# Designing a minibinder against a DUF2442 protein

One small alanine in a strand of the target was the meeting point of the starting interface: a valine, a tryptophan and a methionine of the binder all lay against it. The target was a DUF2442 domain-containing protein from Variovorax, possibly just one domain of it, and the binder was a minibinder of 94 residues.

Target: MQKLEPNAHIRGPVEFRAGDGPLVSIPQGPVQIVLAADSAVIHWHDGNAALNAAIPLADYLEHVEEGRIDGPSDAPPGA

Starting binder: SYITVTEISKKEYDALVAEAKQKEVYNFDPAEYVPIIIDAAIKMAEDEGYDVDPKDWGMQGEPIDDEKDEYANLIWMRDKNGKDVTIYVRLRDN

Backbone model:
């Protein structure tokens, strides 16, 4: 996919770990988020690069509760 | 159809990602595959002797074949001693 369809916004520091390297910050700004049973999948662009990460749903919901992510939280798609 | 998840090496993962970027066509990693991938990665790490925390993980992925539903994924986990464990997999939805 070459085009992002944003449905959410990163508004504060959101970090994930890629292997044993340093924490990687997801840039503030528009993102696309898709929720699964125990996870959230986050898609964003960094320049020309399309990037994604999945994190535990509990971690995602904490970001939403703390205002770091403005995005989907409670309803499954189609509810 | 049925889903298979196969462990691959970092070298094979890097090669698959490089090839996929040349194709210029991406799909999202479907969110419905994530639980399947994570469950498989936990079992693979446990089979290698790690005692991983199933709540402490992160995943990245790349679509690797636009003719098939195939994905390559990197899964980061941490064992109870605080040691990082990285598992690489290839998913195919047949």
């Amino acid at each position: 996919m070459q085009k992002l369809e944003p449905n959410a916004h990163i508004r504060g520091p959101v970090e994930f770990r890629a292997g044993d390297g340093p924490l990687v910050s997801i840039p503030q700004g528009p993102v696309q988020i898709v929720l699964a049973a125990d996870s959230a999948v986050i898609h964003w662009h960094d320049g020309n690069a399309a990037l994604n990460a999945a994190i535990p749903l509990a971690d995602y919901l904490e970001h939403v509760e703390e205002g770091r992510i403005d995005g989907p939280s409670d309803a499954p798609p189609g509810a | 159809s049925y889903i298979t998840v196969t462990e691959i090496s970092k070298k094979e993962y890097d090669a698959l990602v490089a090839e996929a970027k040349q194709k210029e066509v991406y799909n999202f990693d479907p969110a419905e595959y994530v639980p399947i991938i994570i469950d498989a990665a936990i079992k693979m790490a446990e089979d290698e002797g790690y005692d991983v925390d199933p709540k402490d993980w992160g995943m990245q992925g790349e679509p690797i074949d636009d003719e098939k539903d195939e994905y390559a994924n990197l899964i980061w986990m941490r064992d109870k001693n605080g040691k990082d464990v990285t598992i690489y997999v290839r998913l195919r939805d047949n």

All structures came from modelling, and all effects on binding were predicted from those models rather than measured.

That alanine was target A54. Binder strand 2 ran alongside it, helix 2 met the neighbouring target strands, and strand 3 faced the loop around target R17. Each trial edited the best design so far, called the reference, and was compared with it.

## 1. R78Y

Binder R78, in strand 3, sat close to target R17, another positive charge. The predicted effect of tyrosine here was negative, and the starting design remained the reference. The variant had no reliable bound pose, so contacts could not explain the result. Removing an apparent charge repulsion did not guarantee an improvement.

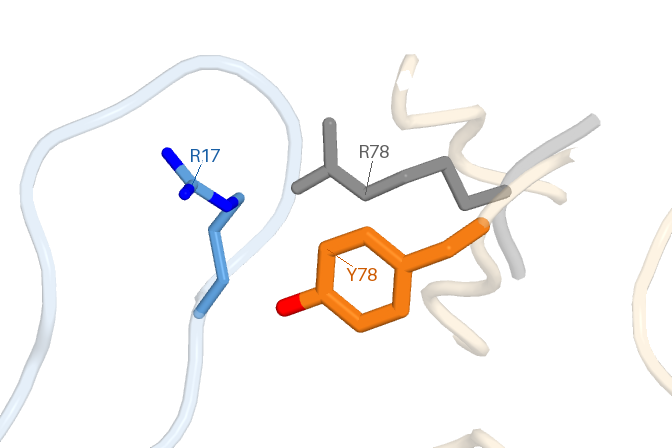
R78Y near target R17, with the old side chain in gray, the new one in orange and target residues in blue. These views use one predicted model apiece and draw its polar contacts as dashes; the text follows the consensus of the predictions, so the two can differ.

## 2. Q60L

In strand 2, binder Q60 rested against target F16 and A53. Leucine was predicted to be tolerated, with no real change, and was not kept. It only grazed target F16, A18, N52 and A53, while binder D84 gained a salt bridge to target R17. Looser packing and the new charge pair may have offset each other.

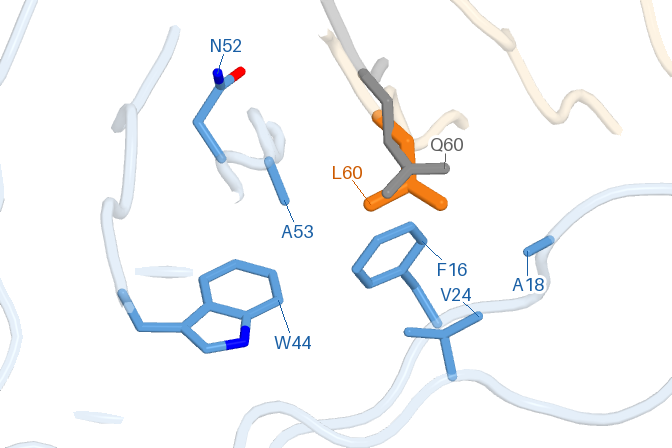
Q60L among target F16, A18, V24, N52 and A53.

## 3. P30L and I75V

Neither binder P30, in helix 2, nor I75, in strand 3, had a lasting contact with the target. Together the edits were predicted to be strongly advantageous, and both entered the reference.

L30 now lay against target V41, and binder G61 formed a backbone-to-backbone hydrogen bond with target N52. V75 still had no persistent contact. Leucine reaches farther than proline and suits a hydrophobic partner such as valine, which makes it a plausible contributor, but neither edit was tested alone.

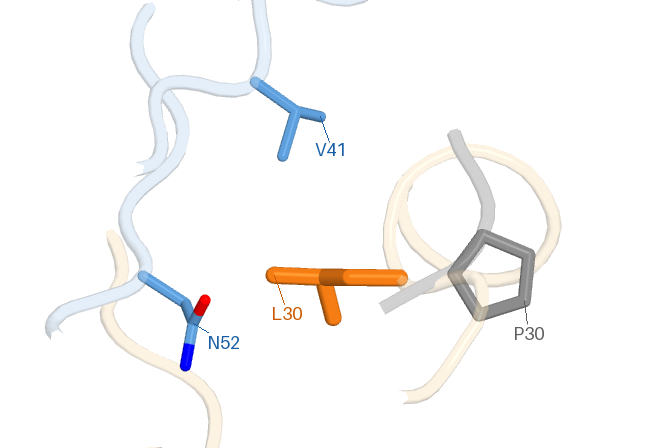
P30L beside target V41 and N52.

## 4. A31S and K55E

Binder A31, in helix 2, touched target V34 and V41, while binder K55, in a loop, brushed target P56. The pair was predicted to be severely damaging and was dropped.

Both new residues kept those contacts, but the backbone pairing of binder G61 with target N52 was lost. A hydroxyl between valines may have been costly, as may the charge reversal at position 55. Their shares could not be separated.

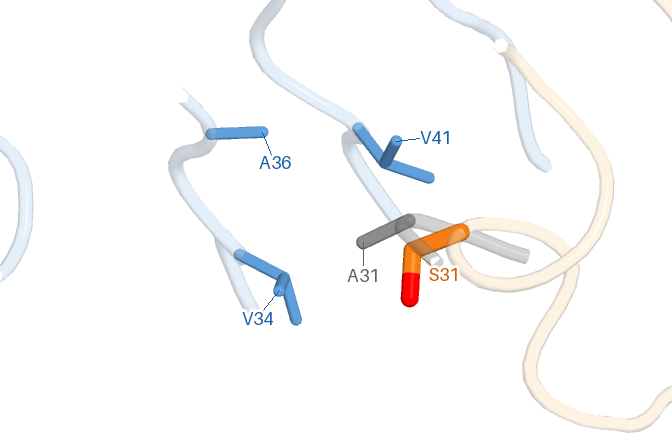
A31S beside target V34, A36 and V41.

## 5. L74H

Binder L74, in strand 3, lay against target A18. Histidine was predicted to be advantageous, and this variant became the reference.

H74 kept the packing and added a hydrogen bond to the backbone of A18. Loops often leave backbone polar groups available, and histidine can engage them where leucine cannot, which probably helped. Farther away, the backbones of binder F28 and L30 bonded to target N52, and binder D29 bonded to target H43. Binder V34 and M59 lost their packing on target A54, and binder Q60 lost its packing on target A18.

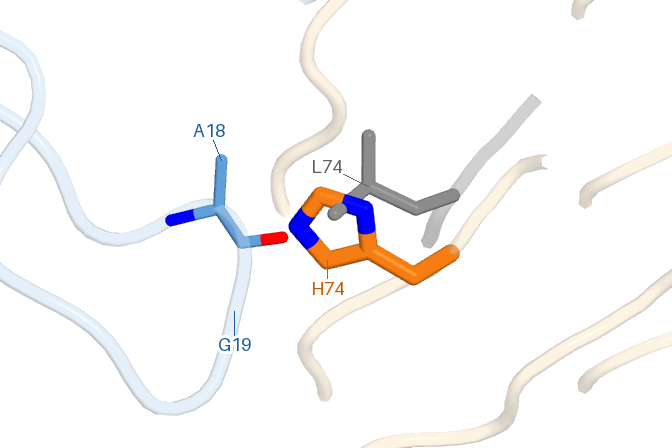
L74H against target A18 and G19.

## 6. A31W and Q60I

In this reference, binder A31 touched target V34, and binder Q60 touched target V24. The predicted effect of the two edits was negative, so neither was kept.

W31 extended to target V41, I60 added target A53, and binder Y26 and F28 settled against the target's N-terminal residues. However, binder L30 left target V41, and the hydrogen bonds from binder F28 to target N52 and binder D29 to target H43 disappeared. The bulky tryptophan may have displaced its neighbours, though isoleucine could also have been responsible.

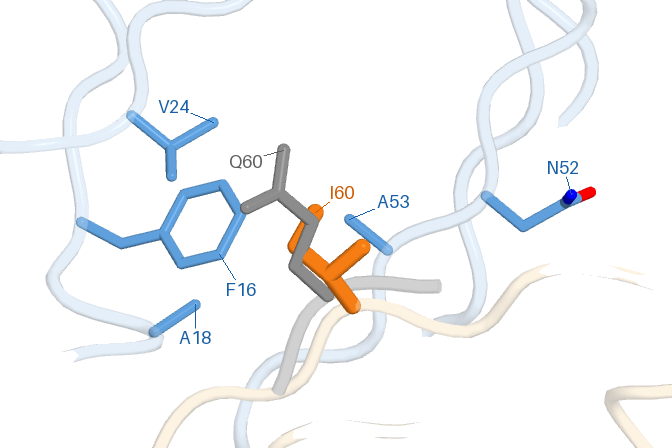
Q60I among target F16, A18, V24, N52 and A53.

## 7. A31L

Binder A31, the helix residue against target V34, was next edited alone. Leucine was predicted to be tolerated, leaving the reference unchanged. L31 reached target V34, V41 and H43, but binder L30 lost its contact with V41. The adjacent leucines seemed to compete for one surface, trading contacts without a net gain.

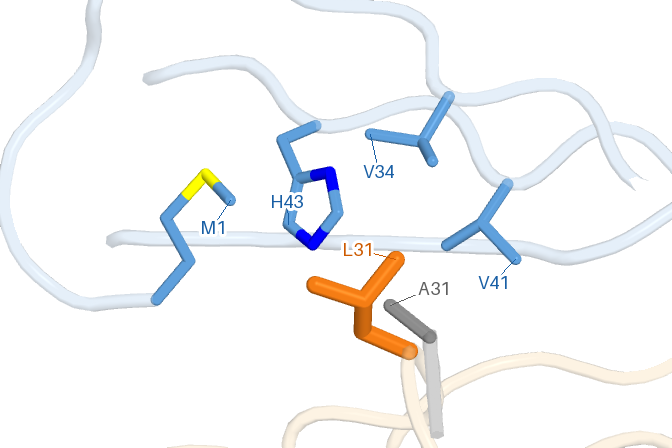
A31L with target M1, V34, V41 and H43.

## 8. T86H

Binder T86, in strand 4, lay against target D20 and hydrogen-bonded to it. A large negative effect was predicted for histidine, which was discarded.

H86 merely skimmed target G21, and the pose shifted. Some packing appeared on target H43 and A54, but the bonds from binder F28, D29 and L30 to target N52 and H43 were lost. A short hydroxyl side chain apparently fitted the aspartate at a distance that the larger ring could not match.

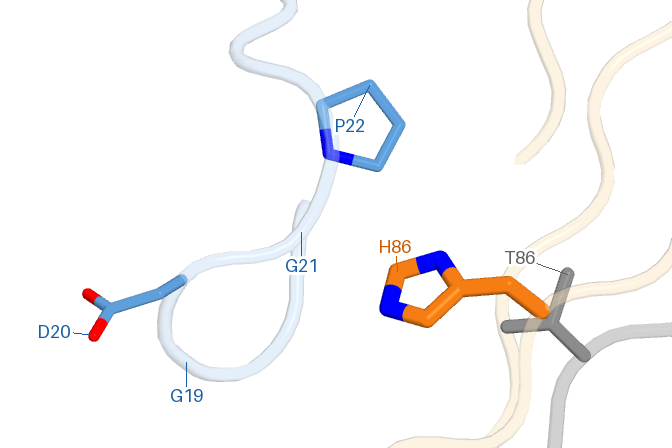
T86H beside target G19, D20, G21 and P22.

## 9. Y26E

Binder Y26, in a loop, had touched target M1 in the starting design but had no stable partner in the reference. The predicted effect of glutamate was positive, and the edit was carried forward.

E26 packed against M1 and hydrogen-bonded to its backbone. A carboxylate is a good acceptor and may have suited the start of the target chain, although that end could differ in a longer protein. Binder V34 and M59 regained their packing on target A54, and binder Q60 returned to target A18. The bonds that binder F28, D29 and L30 had gained in trial 5 vanished, suggesting that they were dispensable.

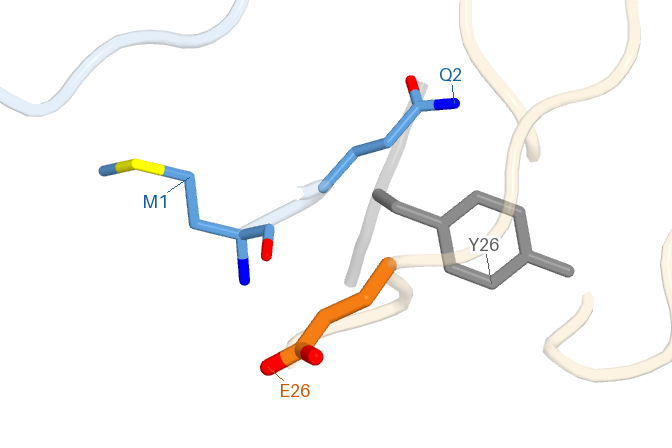
Y26E near target M1 and Q2, with the old binder laid onto the new pose.

## 10. K55F and W57I

Binder K55 was only lightly in touch with target P56, whereas binder W57, in strand 2, spread across target S39, A54, I55 and P56. This combination was predicted to be highly damaging, and the reference stood.

The binder took a different pose, with F55 on target P56 and I57 making a backbone hydrogen bond to target A54. Isoleucine cannot cover the area of an indole ring, so losing tryptophan was a likely cause, though it was not isolated from K55F.

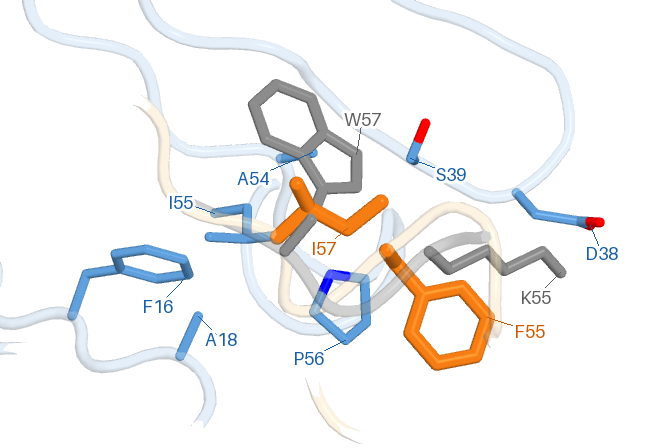
W57I and K55F near target S39, A54, I55 and P56, with the old binder laid onto the new pose.

## 11. G61D and D84E

The backbone of binder G61, in strand 2, bonded to target N52, and binder D84, in strand 4, grazed target R17. The predicted effect was strongly negative, and both edits were left behind.

D61 made a backbone bond to N52, and E84 remained at the fringe of R17. Neighbouring binder Q60, however, lost its packing on target A18 and A53 and its bond to the N52 backbone. A side chain at position 61 may have disturbed the strand, but a contribution from D84E could not be excluded.

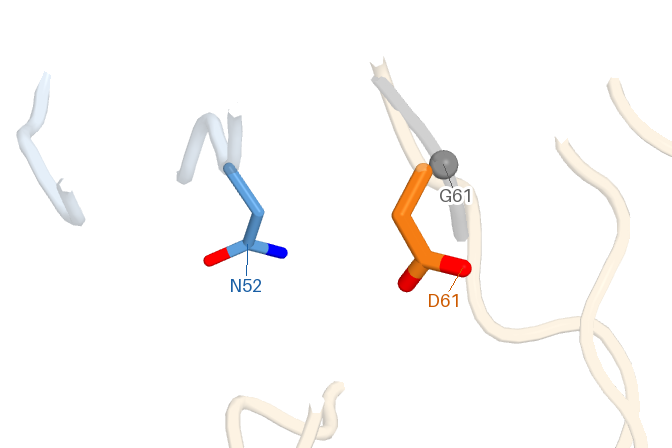
G61D next to target N52.

## 12. F28L and V75Y

Binder F28, in a loop, bonded through its backbone to target Q2, while binder V75 had only a glancing contact with target A18. These edits were predicted to be very damaging and were not adopted.

The L28 backbone bonded to target N52 instead, and Y75 still hardly met A18. Binder L30 gained target A53, but binder E26 lost its bond to target M1, binder V34 left target A54, and binder Q60 left target A18. Either edit might have altered the binder's own packing and thereby moved its contact residues.

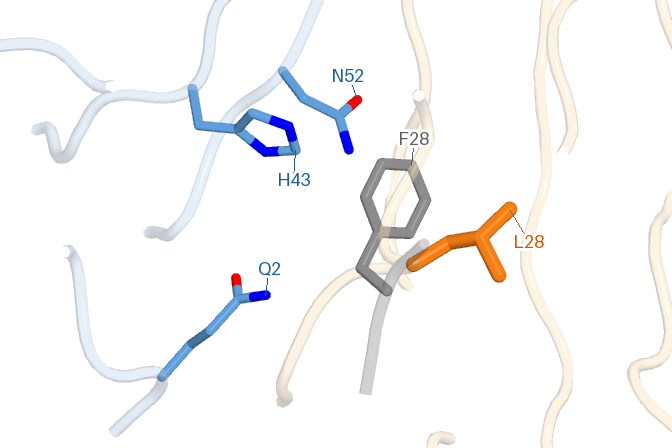
F28L with target Q2, H43 and N52.

## 13. M59P

Binder M59, in strand 2, packed against target A54 and paired with it backbone to backbone. Proline was predicted to be severely damaging and was rejected. No trustworthy pose emerged. Proline lacks an amide hydrogen and restricts the backbone, so it probably disrupted the strand pairing.

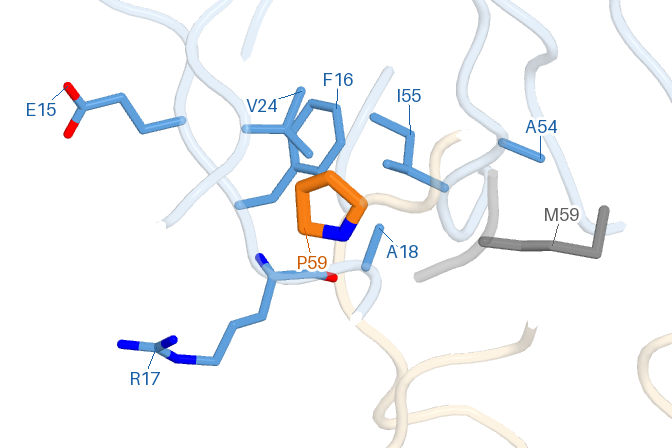
M59P near target F16, A18, V24, A54 and I55, with the variant laid onto the earlier design's pose.

## 14. W76D

Binder W76, in strand 3, covered target R17, A18 and G19. For aspartate the predicted effect was large and negative, so tryptophan stayed.

D76 touched only R17. Binder H74 lost its bond to target A18, and binder Q60 lost contacts with target A18 and N52, while binder N27 gained target A50. An opposite charge beside arginine apparently could not replace a broad ring lying over the loop.

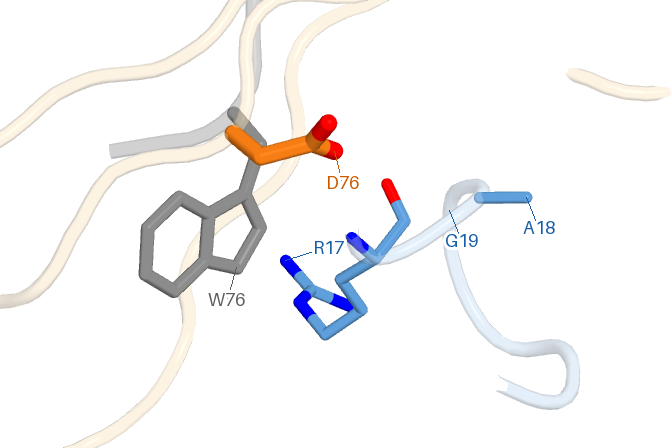
W76D against target R17, A18 and G19.

## 15. F28I

Binder F28, with its backbone bond to target Q2, was this time changed alone. Isoleucine was predicted to be damaging and was not retained.

As with leucine, the backbone bond moved to target N52. Binder N27 and D29 gained bonds to target A50 and H43, but binder E26 no longer packed on target M1. Both replacements weakened the E26 contact, so the aromatic ring may have helped position this loop.

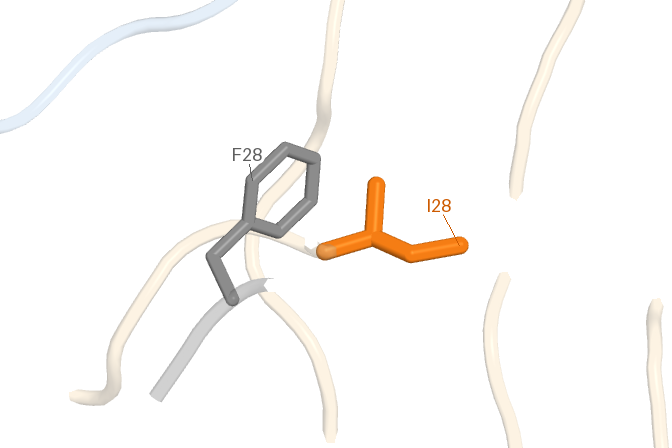
F28I, with the old binder laid onto the new pose and no target residue close enough to be drawn.

## 16. G61M

Binder G61 met target N52 through a backbone hydrogen bond. The predicted effect of methionine was negative, and glycine was kept.

M61 preserved that bond and reached target V41. Binder L30, W76 and T86 also gained contacts, but binder Q60 left target A53 and binder E26 lost its bond to target M1. Both aspartate and methionine at position 61 coincided with Q60 leaving A53, suggesting that glycine's small size or flexibility let the strand sit properly.

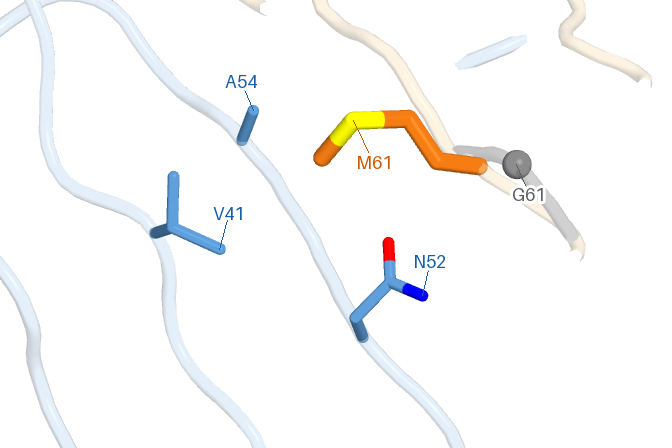
G61M among target V41, N52 and A54.

## What this target wants from a binder

The best design was the reference from trial 9, carrying Y26E, P30L, L74H and I75V. It was predicted to be far better than the start, with a confidently modelled interface.

Final binder: SYITVTEISKKEYDALVAEAKQKEVENFDLAEYVPIIIDAAIKMAEDEGYDVDPKDWGMQGEPIDDEKDEYANHVWMRDKNGKDVTIYVRLRDN

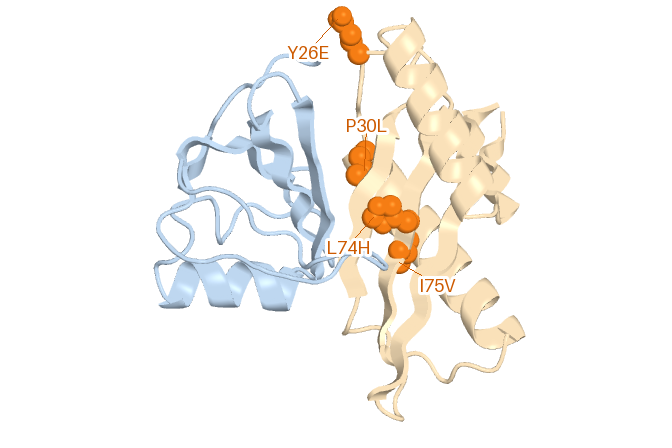
The whole final complex, with the target in pale blue, the binder in pale orange and side chains that differ from the start as orange spheres.

The predictions favored a binder strand lying along target N52 to P56. It carried a broad aromatic at W57, a backbone able to pair with target A54 at M59, and glycine at 61. Binder Q60 combined packing with a bond to the target N52 backbone, although leucine had been tolerated there early on. Alongside, binder L30, A31 and V34 supplied hydrophobic contacts to target V41, V34 and A54, with no predicted gain from enlarging position 31.

At the target loop from R17 to D20, the predictions favored ring coverage and well-placed hydrogen bonds: binder W76 over the loop, H74 bonding to the A18 backbone, and the hydroxyls of T86 and Y88 facing D20. At the target's N-terminus, they favored an acceptor at binder position 26, with phenylalanine retained at 28.

They argued against proline in the pairing strand, side chains at 61, a bulky ring at 86 and replacing the aromatics at 28 or 76, and probably at 57. Neither removing the like charge near target R17 nor adding an opposite one was predicted to help, and extra contacts often came at the expense of existing ones.